# Mutating a nanobody against an archaeal dephospho-CoA kinase

The target is GTP-dependent dephospho-CoA kinase from Sulfolobus acidocaldarius: MPRSLRAELSKPYGVLFINENKLKQFLINKSNSRLITVGDVVTQTILKFHIKPFLAIVDGKTKRKLVKENFGQFEYIKVKNEPGLIRLSTIREIKDILVHNENDKILMVDGEEDLLVIPVVIYGNFGDIIIYGQPNAGVVVTLNNDFLKRRVLEIFKKFQVTSC

The starting binder is a 125-residue nanobody: EVQLLESGGGEVQPGGSLRLSCAASGFTFSKNAMSWYRQAPGKQREWVSTIWSGGAIVYAESVKGRFTISRDNAKNTLYLQMSSLRAEDTAVYYCAKLEEIRGPGFWILTPPDYWGQGTLVTVKP

Predicted starting complex, target first:
Amino acid sequence: MPRSLRAELSKPYGVLFINENKLKQFLINKSNSRLITVGDVVTQTILKFHIKPFLAIVDGKTKRKLVKENFGQFEYIKVKNEPGLIRLSTIREIKDILVHNENDKILMVDGEEDLLVIPVVIYGNFGDIIIYGQPNAGVVVTLNNDFLKRRVLEIFKKFQVTSC
Amino acid sequence: EVQLLESGGGEVQPGGSLRLSCAASGFTFSKNAMSWYRQAPGKQREWVSTIWSGGAIVYAESVKGRFTISRDNAKNTLYLQMSSLRAEDTAVYYCAKLEEIRGPGFWILTPPDYWGQGTLVTVKP
Repeated sequence: MPRSLRAELSKPYGVLFINENKLKQFLINKSNSRLITVGDVVTQTILKFHIKPFLAIVDGKTKRKLVKENFGQFEYIKVKNEPGLIRLSTIREIKDILVHNENDKILMVDGEEDLLVIPVVIYGNFGDIIIYGQPNAGVVVTLNNDFLKRRVLEIFKKFQVTSC
Repeated sequence: EVQLLESGGGEVQPGGSLRLSCAASGFTFSKNAMSWYRQAPGKQREWVSTIWSGGAIVYAESVKGRFTISRDNAKNTLYLQMSSLRAEDTAVYYCAKLEEIRGPGFWILTPPDYWGQGTLVTVKP
């Protein structure tokens, strides 16, 4: 399930960048759009460009001891997201950040952060820039739009049928 | 006028430690990003580390885990704690001031607009 969503989001909805200078040039011209990063490596790459994202969603498991050193005094919001699921309270937190335009946030995820691209797409604005890593391939950049929102919502509904 | 004055350079044995300081004046230190750069003889100036006004930190891969950038906004001072020093760390180290430009969607730093005079760090063979 989660792997099929990653594959779906890598298709025509996003652009794969393997050249960091081209990625930086693209982002500099888009400073009017909100930038959301998902993943520790992607977030560090953006910071190396001297760009600070609107929202960073990072995995607390692999980088916990280095997060404070690397992100300083961003406002940290700790959440849980069990592998293979999307926790409702974490969806609400993401929704609150995106709807209220609360910048300079780091969502520290205890669990698996990859699936949280789903609520970012659903509750994000048209034109939000969503960036996530592809293992051993580069960085995928997605511009949020109504088509992507509908596709992601369909996938989400098919895979989430039980209460909790 | 903006002034940046580095200090703390010197000679050190391999594996040793040094702490660099940069005294800043002529601007609102707490509202600006600050960086360290270095230039080895015969090479281009290279970026070492940046600390944003809000405290976000990023390092070059060559120094990650060995160098620590910090700031004291009450003293208008930038620091670089260097440890596990190697011969390739020999360089003139420069303090730099960057402006934080807020777009509606995210922040960008300008290229450095002011530089210090530099402080020499020599790691002995």

None of these binders has been made or tested; every structure and binding effect is a computed prediction. Numbering is sequential along each chain, with no antibody scheme.

The site centers on a target loop carrying His50, Ile51 and Lys52. The nanobody's second binding loop, CDR2, touches it and extends to the target's helical Leu47 and Lys48 and the stretch from Glu69 to Gln73. Its third loop, CDR3, makes backbone hydrogen bonds to target Ser31, His50 and Lys52. Each round mutates the running best, initially the starting binder.

## Round 1: Valine 58 to threonine, glycine 105 to asparagine

The predicted effect of this pair is strongly unfavorable for binding. Binder Val58 normally rests against target Leu47 and Lys48, while Gly105 bonds to the backbone of target Ser31. The mutant has no reliable placement. Added polarity at 58 or lost flexibility at 105 could be responsible, and both mutations are dropped.

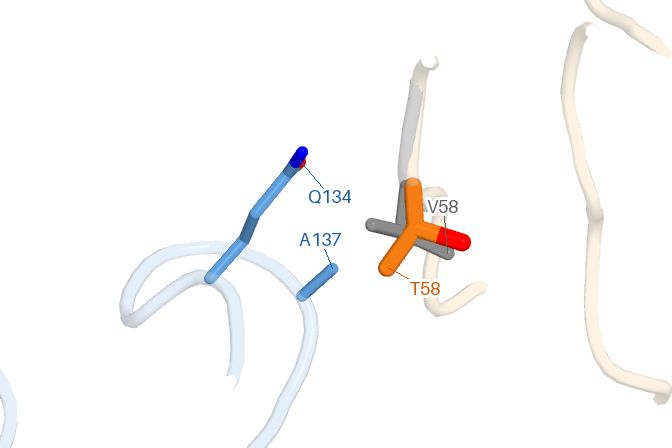
Valine 58 to threonine, with the old binder laid onto the new pose, shows the old side chain in gray, the new in orange, and target Gln134 and Ala137 in blue. Each close-up shows one of several predicted models, with close polar atoms joined by dashes; the text goes by what most predictions agree on, which may be fewer bonds.

## Round 2: Valine 58 to isoleucine, leucine 109 to aspartate

Introducing these mutations sharply decreases predicted affinity, so neither stays. Binder Leu109 lies against target His50 and bonds to its backbone. Aspartate may be costly to bury there, or isoleucine may crowd position 58, but the new pose is too uncertain to tell.

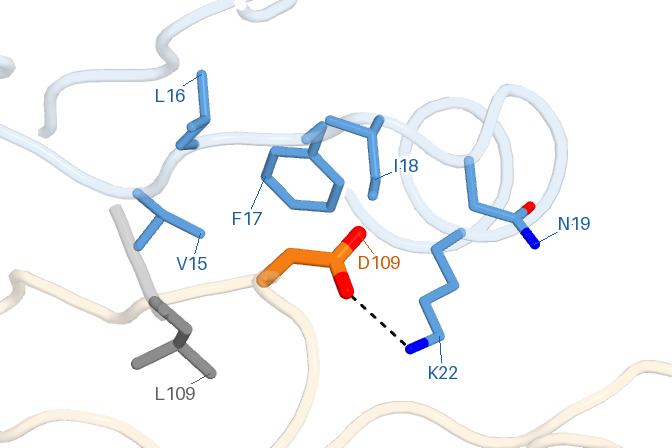
Leucine 109 to aspartate, with the old binder overlaid on the new pose, near target Val15 through Asn19 and Lys22.

## Round 3: Tryptophan 52 to tyrosine, phenylalanine 106 to tyrosine

I read the prediction as a large loss for binding. Binder Trp52 covers the target's central loop, and Phe106 sits among target Lys30, Ser31, Leu35 and Ile51. The double tyrosine variant finds no convincing pose and is discarded, suggesting that at least one position needs more than just an aromatic ring.

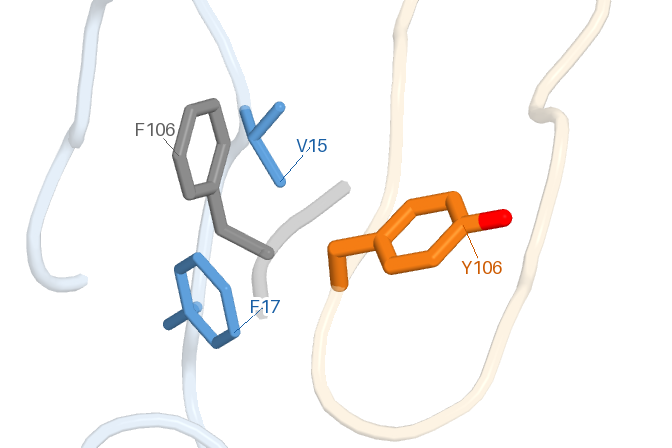
Phenylalanine 106 to tyrosine, with the old binder overlaid on the new pose, near target Val15 and Phe17.

## Round 4: Isoleucine 57 to histidine, arginine 102 to asparagine

One would expect this variant to bind far more weakly than the running best. Binder Ile57 contacts target Glu69 and Asn70, while Arg102 in CDR3 only grazes target Asn103. These modest contacts do not explain why the mutant lacks a dependable pose. The starting binder stays.

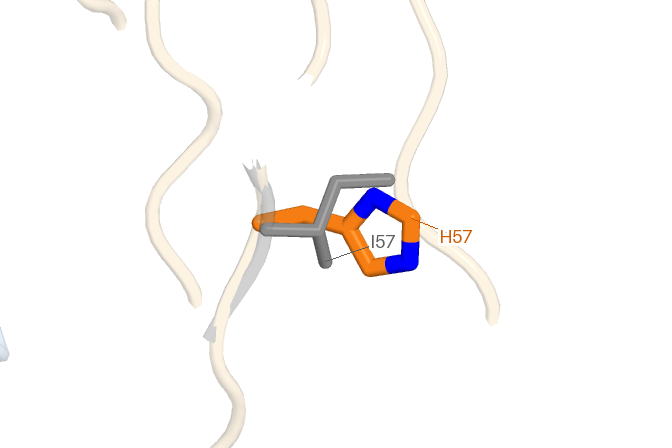
Isoleucine 57 to histidine, with the old binder overlaid on the new pose and no target residue close enough to draw.

## Round 5: Threonine 50 to serine

The computed effect is neutral for binding. Either residue at this CDR2 position touches target His50 and hydrogen bonds to it, so the shared hydroxyl probably matters more than threonine's methyl group. Threonine stays.

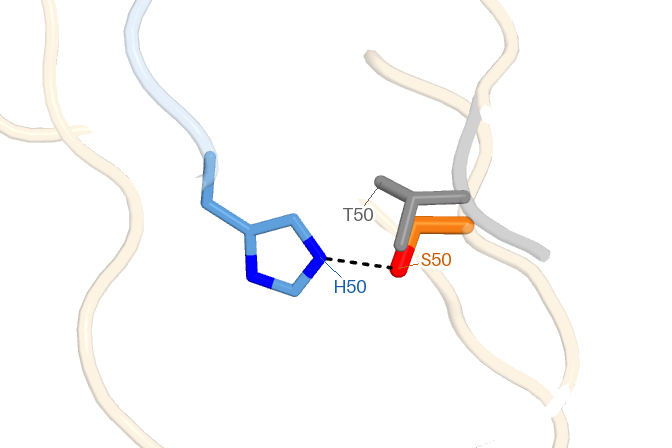
Threonine 50 to serine beside target His50.

## Round 6: Alanine 56 to leucine

Introducing leucine greatly increases predicted affinity. Alanine in this CDR2 slot contacts target Phe71, whereas leucine reaches target Leu47, Lys52, Asn70, Gln73 and Phe74. In this background, the longer nonpolar side chain seems to fill space between helix and loops, outweighing binder Ile57's lost backbone bond to target Asn70. This becomes the running best.

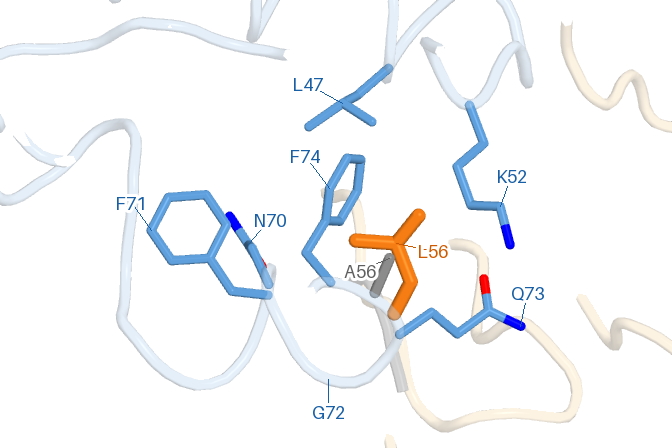
Alanine 56 to leucine among target Leu47, Lys52 and Asn70 through Phe74.

## Round 7: Isoleucine 57 to alanine

As I see it, this is a predicted non-event for binding. Binder Ile57 now only brushes target Glu69 and Asn70, so trimming it may cost little. Alanine's backbone bonds to target Lys63, and neighboring binder residues trade some packing for hydrogen bonds. Isoleucine remains.

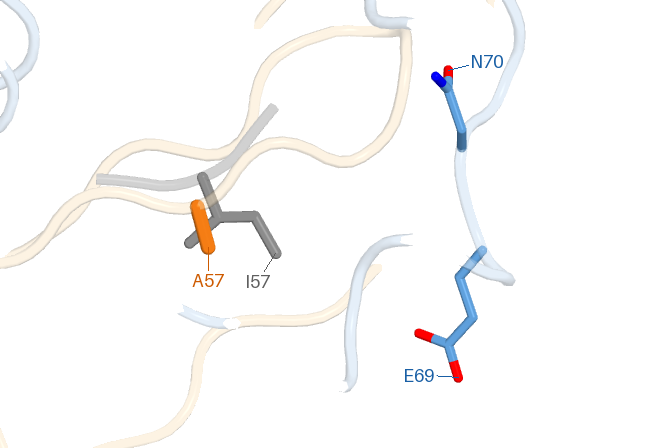
Isoleucine 57 to alanine beside target Glu69 and Asn70.

## Round 8: Isoleucine 57 to lysine, glycine 103 to methionine

This variant is expected to bind more tightly than the running best. Binder Lys57 settles against target Asn70 and restores that backbone bond. In CDR3, Met103 leans on target Ser31, which glycine scarcely reached. Either contact could supply the gain, and both mutations carry forward.

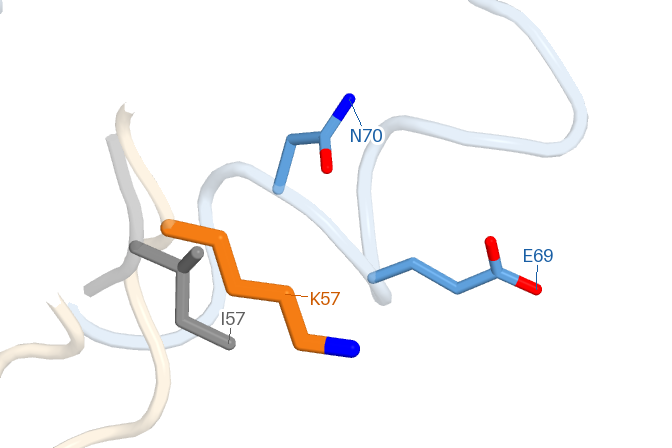
Isoleucine 57 to lysine beside target Glu69 and Asn70.

## Round 9: Tryptophan 52 to phenylalanine, valine 58 to isoleucine

The modelled effect is strongly unfavorable for binding, and the pair is dropped. No trustworthy pose emerges. A smaller ring may cover target His50, Ile51 and Lys52 poorly, or isoleucine may be too bulky against target Leu47 and Lys48.

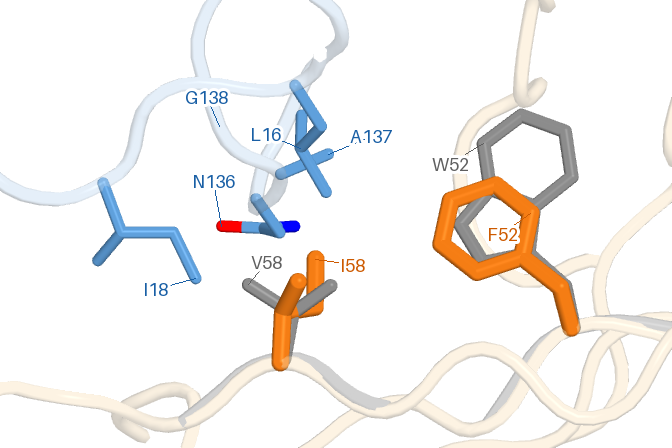
Tryptophan 52 to phenylalanine and valine 58 to isoleucine, with the old binder overlaid on the new pose, near target Leu16, Ile18 and Asn136 through Gly138.

## Round 10: Lysine 57 to histidine, phenylalanine 106 to glutamine

Introducing this pair decreases predicted affinity. Binder His57 still hydrogen bonds to target Asn70, while Gln106 keeps target Ser31 and Ile51 but loses Leu35. Poorer hydrophobic packing is a plausible cause, though binder Lys64 also approaches the like-charged target Lys63. Neither mutation is kept.

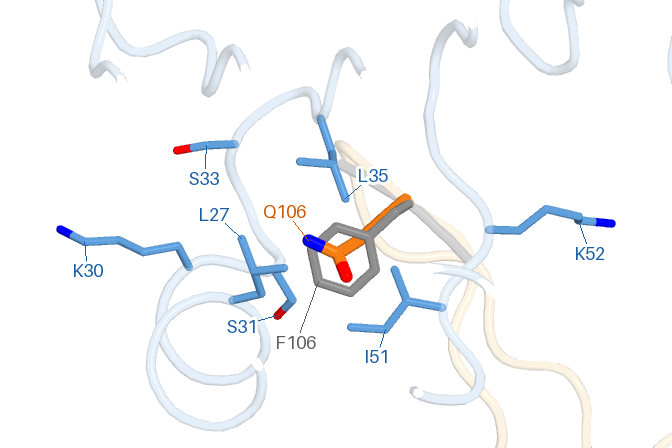
Phenylalanine 106 to glutamine among target residues including Lys30, Ser31, Leu35 and Ile51.

## Round 11: Serine 53 to asparagine, leucine 109 to glutamine

To my eye, this is a large predicted loss for binding. Binder Ser53 in CDR2 only skims target Gln73, while Leu109 sits against target His50. The mutant cannot be placed reliably and is set aside. As in round 2, polarity at 109 is a suspect, but a second mutation clouds the cause.

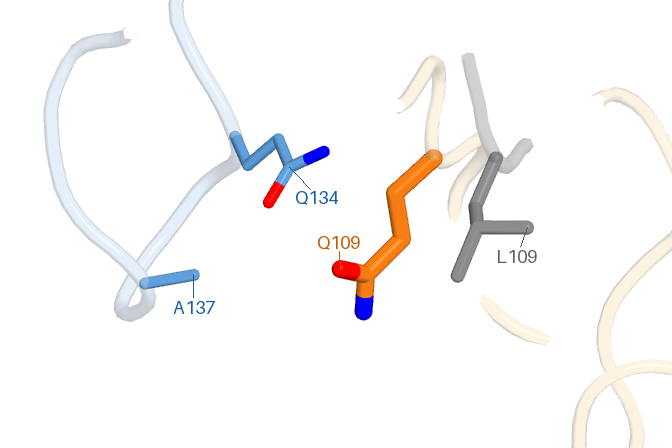
Leucine 109 to glutamine, with the old binder overlaid on the new pose, near target Gln134 and Ala137.

## Round 12: Leucine 56 to asparagine

One would expect this variant to bind much more weakly than the running best. Binder Leu56 nestles against target Leu47, Lys52 and Phe71, while the mutant's pose is uncertain. Asparagine is similar in size, so the likely problem is a polar amide in greasy surroundings. Leucine stays.

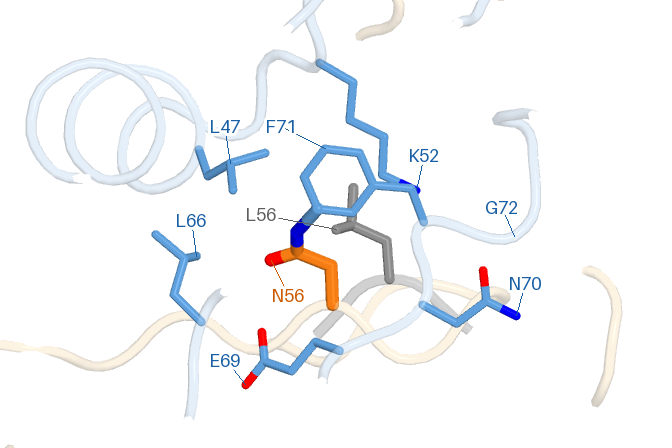
Leucine 56 to asparagine among target residues including Leu47, Lys52 and Phe71.

## Round 13: Asparagine 32 to tyrosine, isoleucine 108 to tyrosine

The predicted effect is favorable for binding. In CDR3, Ile108 touches target Ile51, and tyrosine's broader ring extends that contact to target Ile28 and Ser31. Binder position 32, in CDR1, makes no consistent contact either way. Tyr108 looks the likelier contributor, although it is not isolated here. Both join the running best.

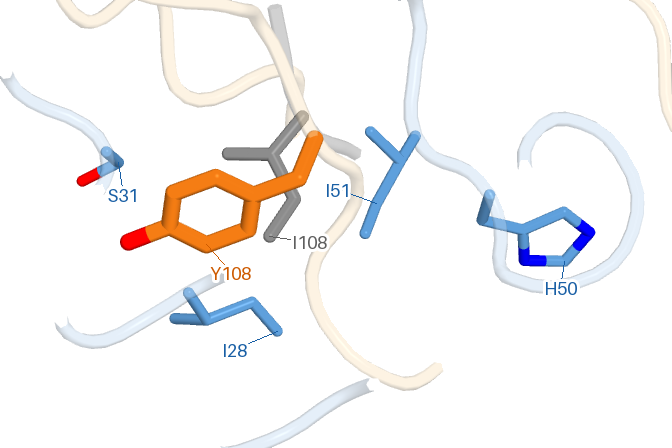
Isoleucine 108 to tyrosine beside target Ile28, Ser31, His50 and Ile51.

## Round 14: Leucine 56 to alanine, lysine 57 to threonine

Introducing these mutations leaves predicted affinity about unchanged. Binder Ala56 retains only target Phe74, and Thr57 shifts the backbone bond from target Asn70 to Gly72. Binder Tyr59 gains target Glu69, while binder Lys64 gains target Leu66 and Asn70. This rearrangement may compensate for the missing leucine. The running best stands.

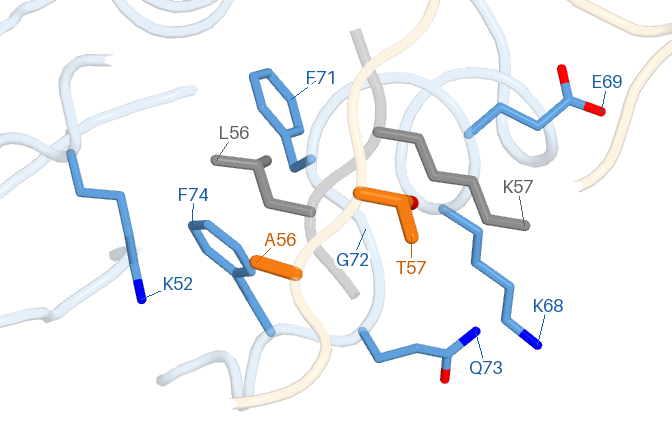
Leucine 56 to alanine and lysine 57 to threonine near target Lys52, Lys68, Glu69 and Phe71 through Phe74.

## Round 15: Lysine 57 to isoleucine, tyrosine 108 to isoleucine

I take this as a predicted loss for binding. Binder Ile108 keeps target Ile28 and Ile51 but loses Ser31. CDR2 also shifts, with Ile57 bonding to the backbone of target Leu66 and Leu56 leaving target Phe71. Either reversal could be responsible, and neither is kept.

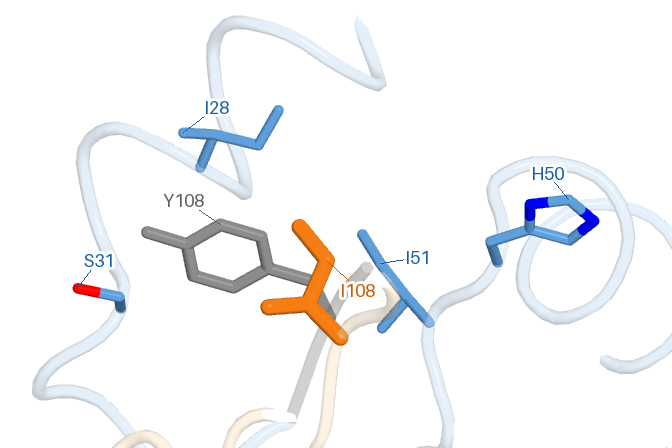
Tyrosine 108 to isoleucine beside target Ile28, Ser31, His50 and Ile51.

## The resulting design

The overall best comes from round 13: EVQLLESGGGEVQPGGSLRLSCAASGFTFSKYAMSWYRQAPGKQREWVSTIWSGGLKVYAESVKGRFTISRDNAKNTLYLQMSSLRAEDTAVYYCAKLEEIRMPGFWYLTPPDYWGQGTLVTVKP

It carries Tyr32, Leu56, Lys57, Met103 and Tyr108. Its interface is modelled with confidence, and it is predicted to bind far better than the start.

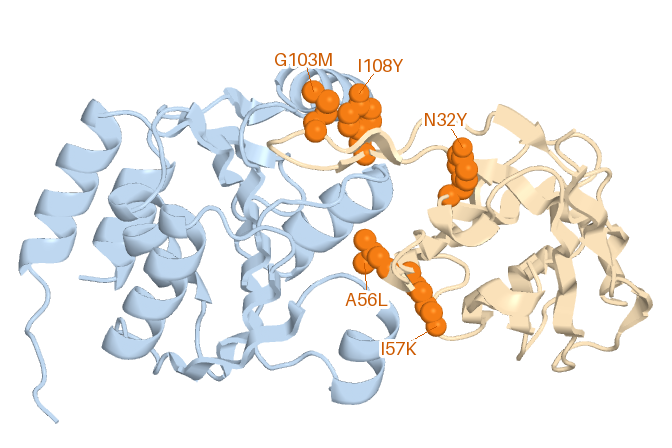
The final complex shows the target in pale blue, the binder in pale orange and the mutated side chains as orange spheres.

## What this target wants

The predictions favor a binder that surrounds the target's His50 to Lys52 loop with hydrophobic side chains and backbone hydrogen bonds. Binder Trp52, Phe106, Trp107 and Leu109 form that core, with framework Trp47 and CDR2 Val58 on the adjacent helix. A small hydroxyl residue, threonine or serine, suits binder position 50.

Leucine at binder position 56 gives the clearest predicted gain. Asparagine there is strongly disfavored, though alanine is tolerated alongside Thr57. Position 57 appears more permissive, often bonding through its backbone. Lys57 with Met103, and Tyr108 with Tyr32, are favored as pairs, each adding packing on target Ser31.

The predictions argue against polar replacements at binder positions 106 and 109, smaller rings at 52, and changes to Val58, Arg102 or Gly105. Those warnings all come from paired mutations, so each individual one remains tentative.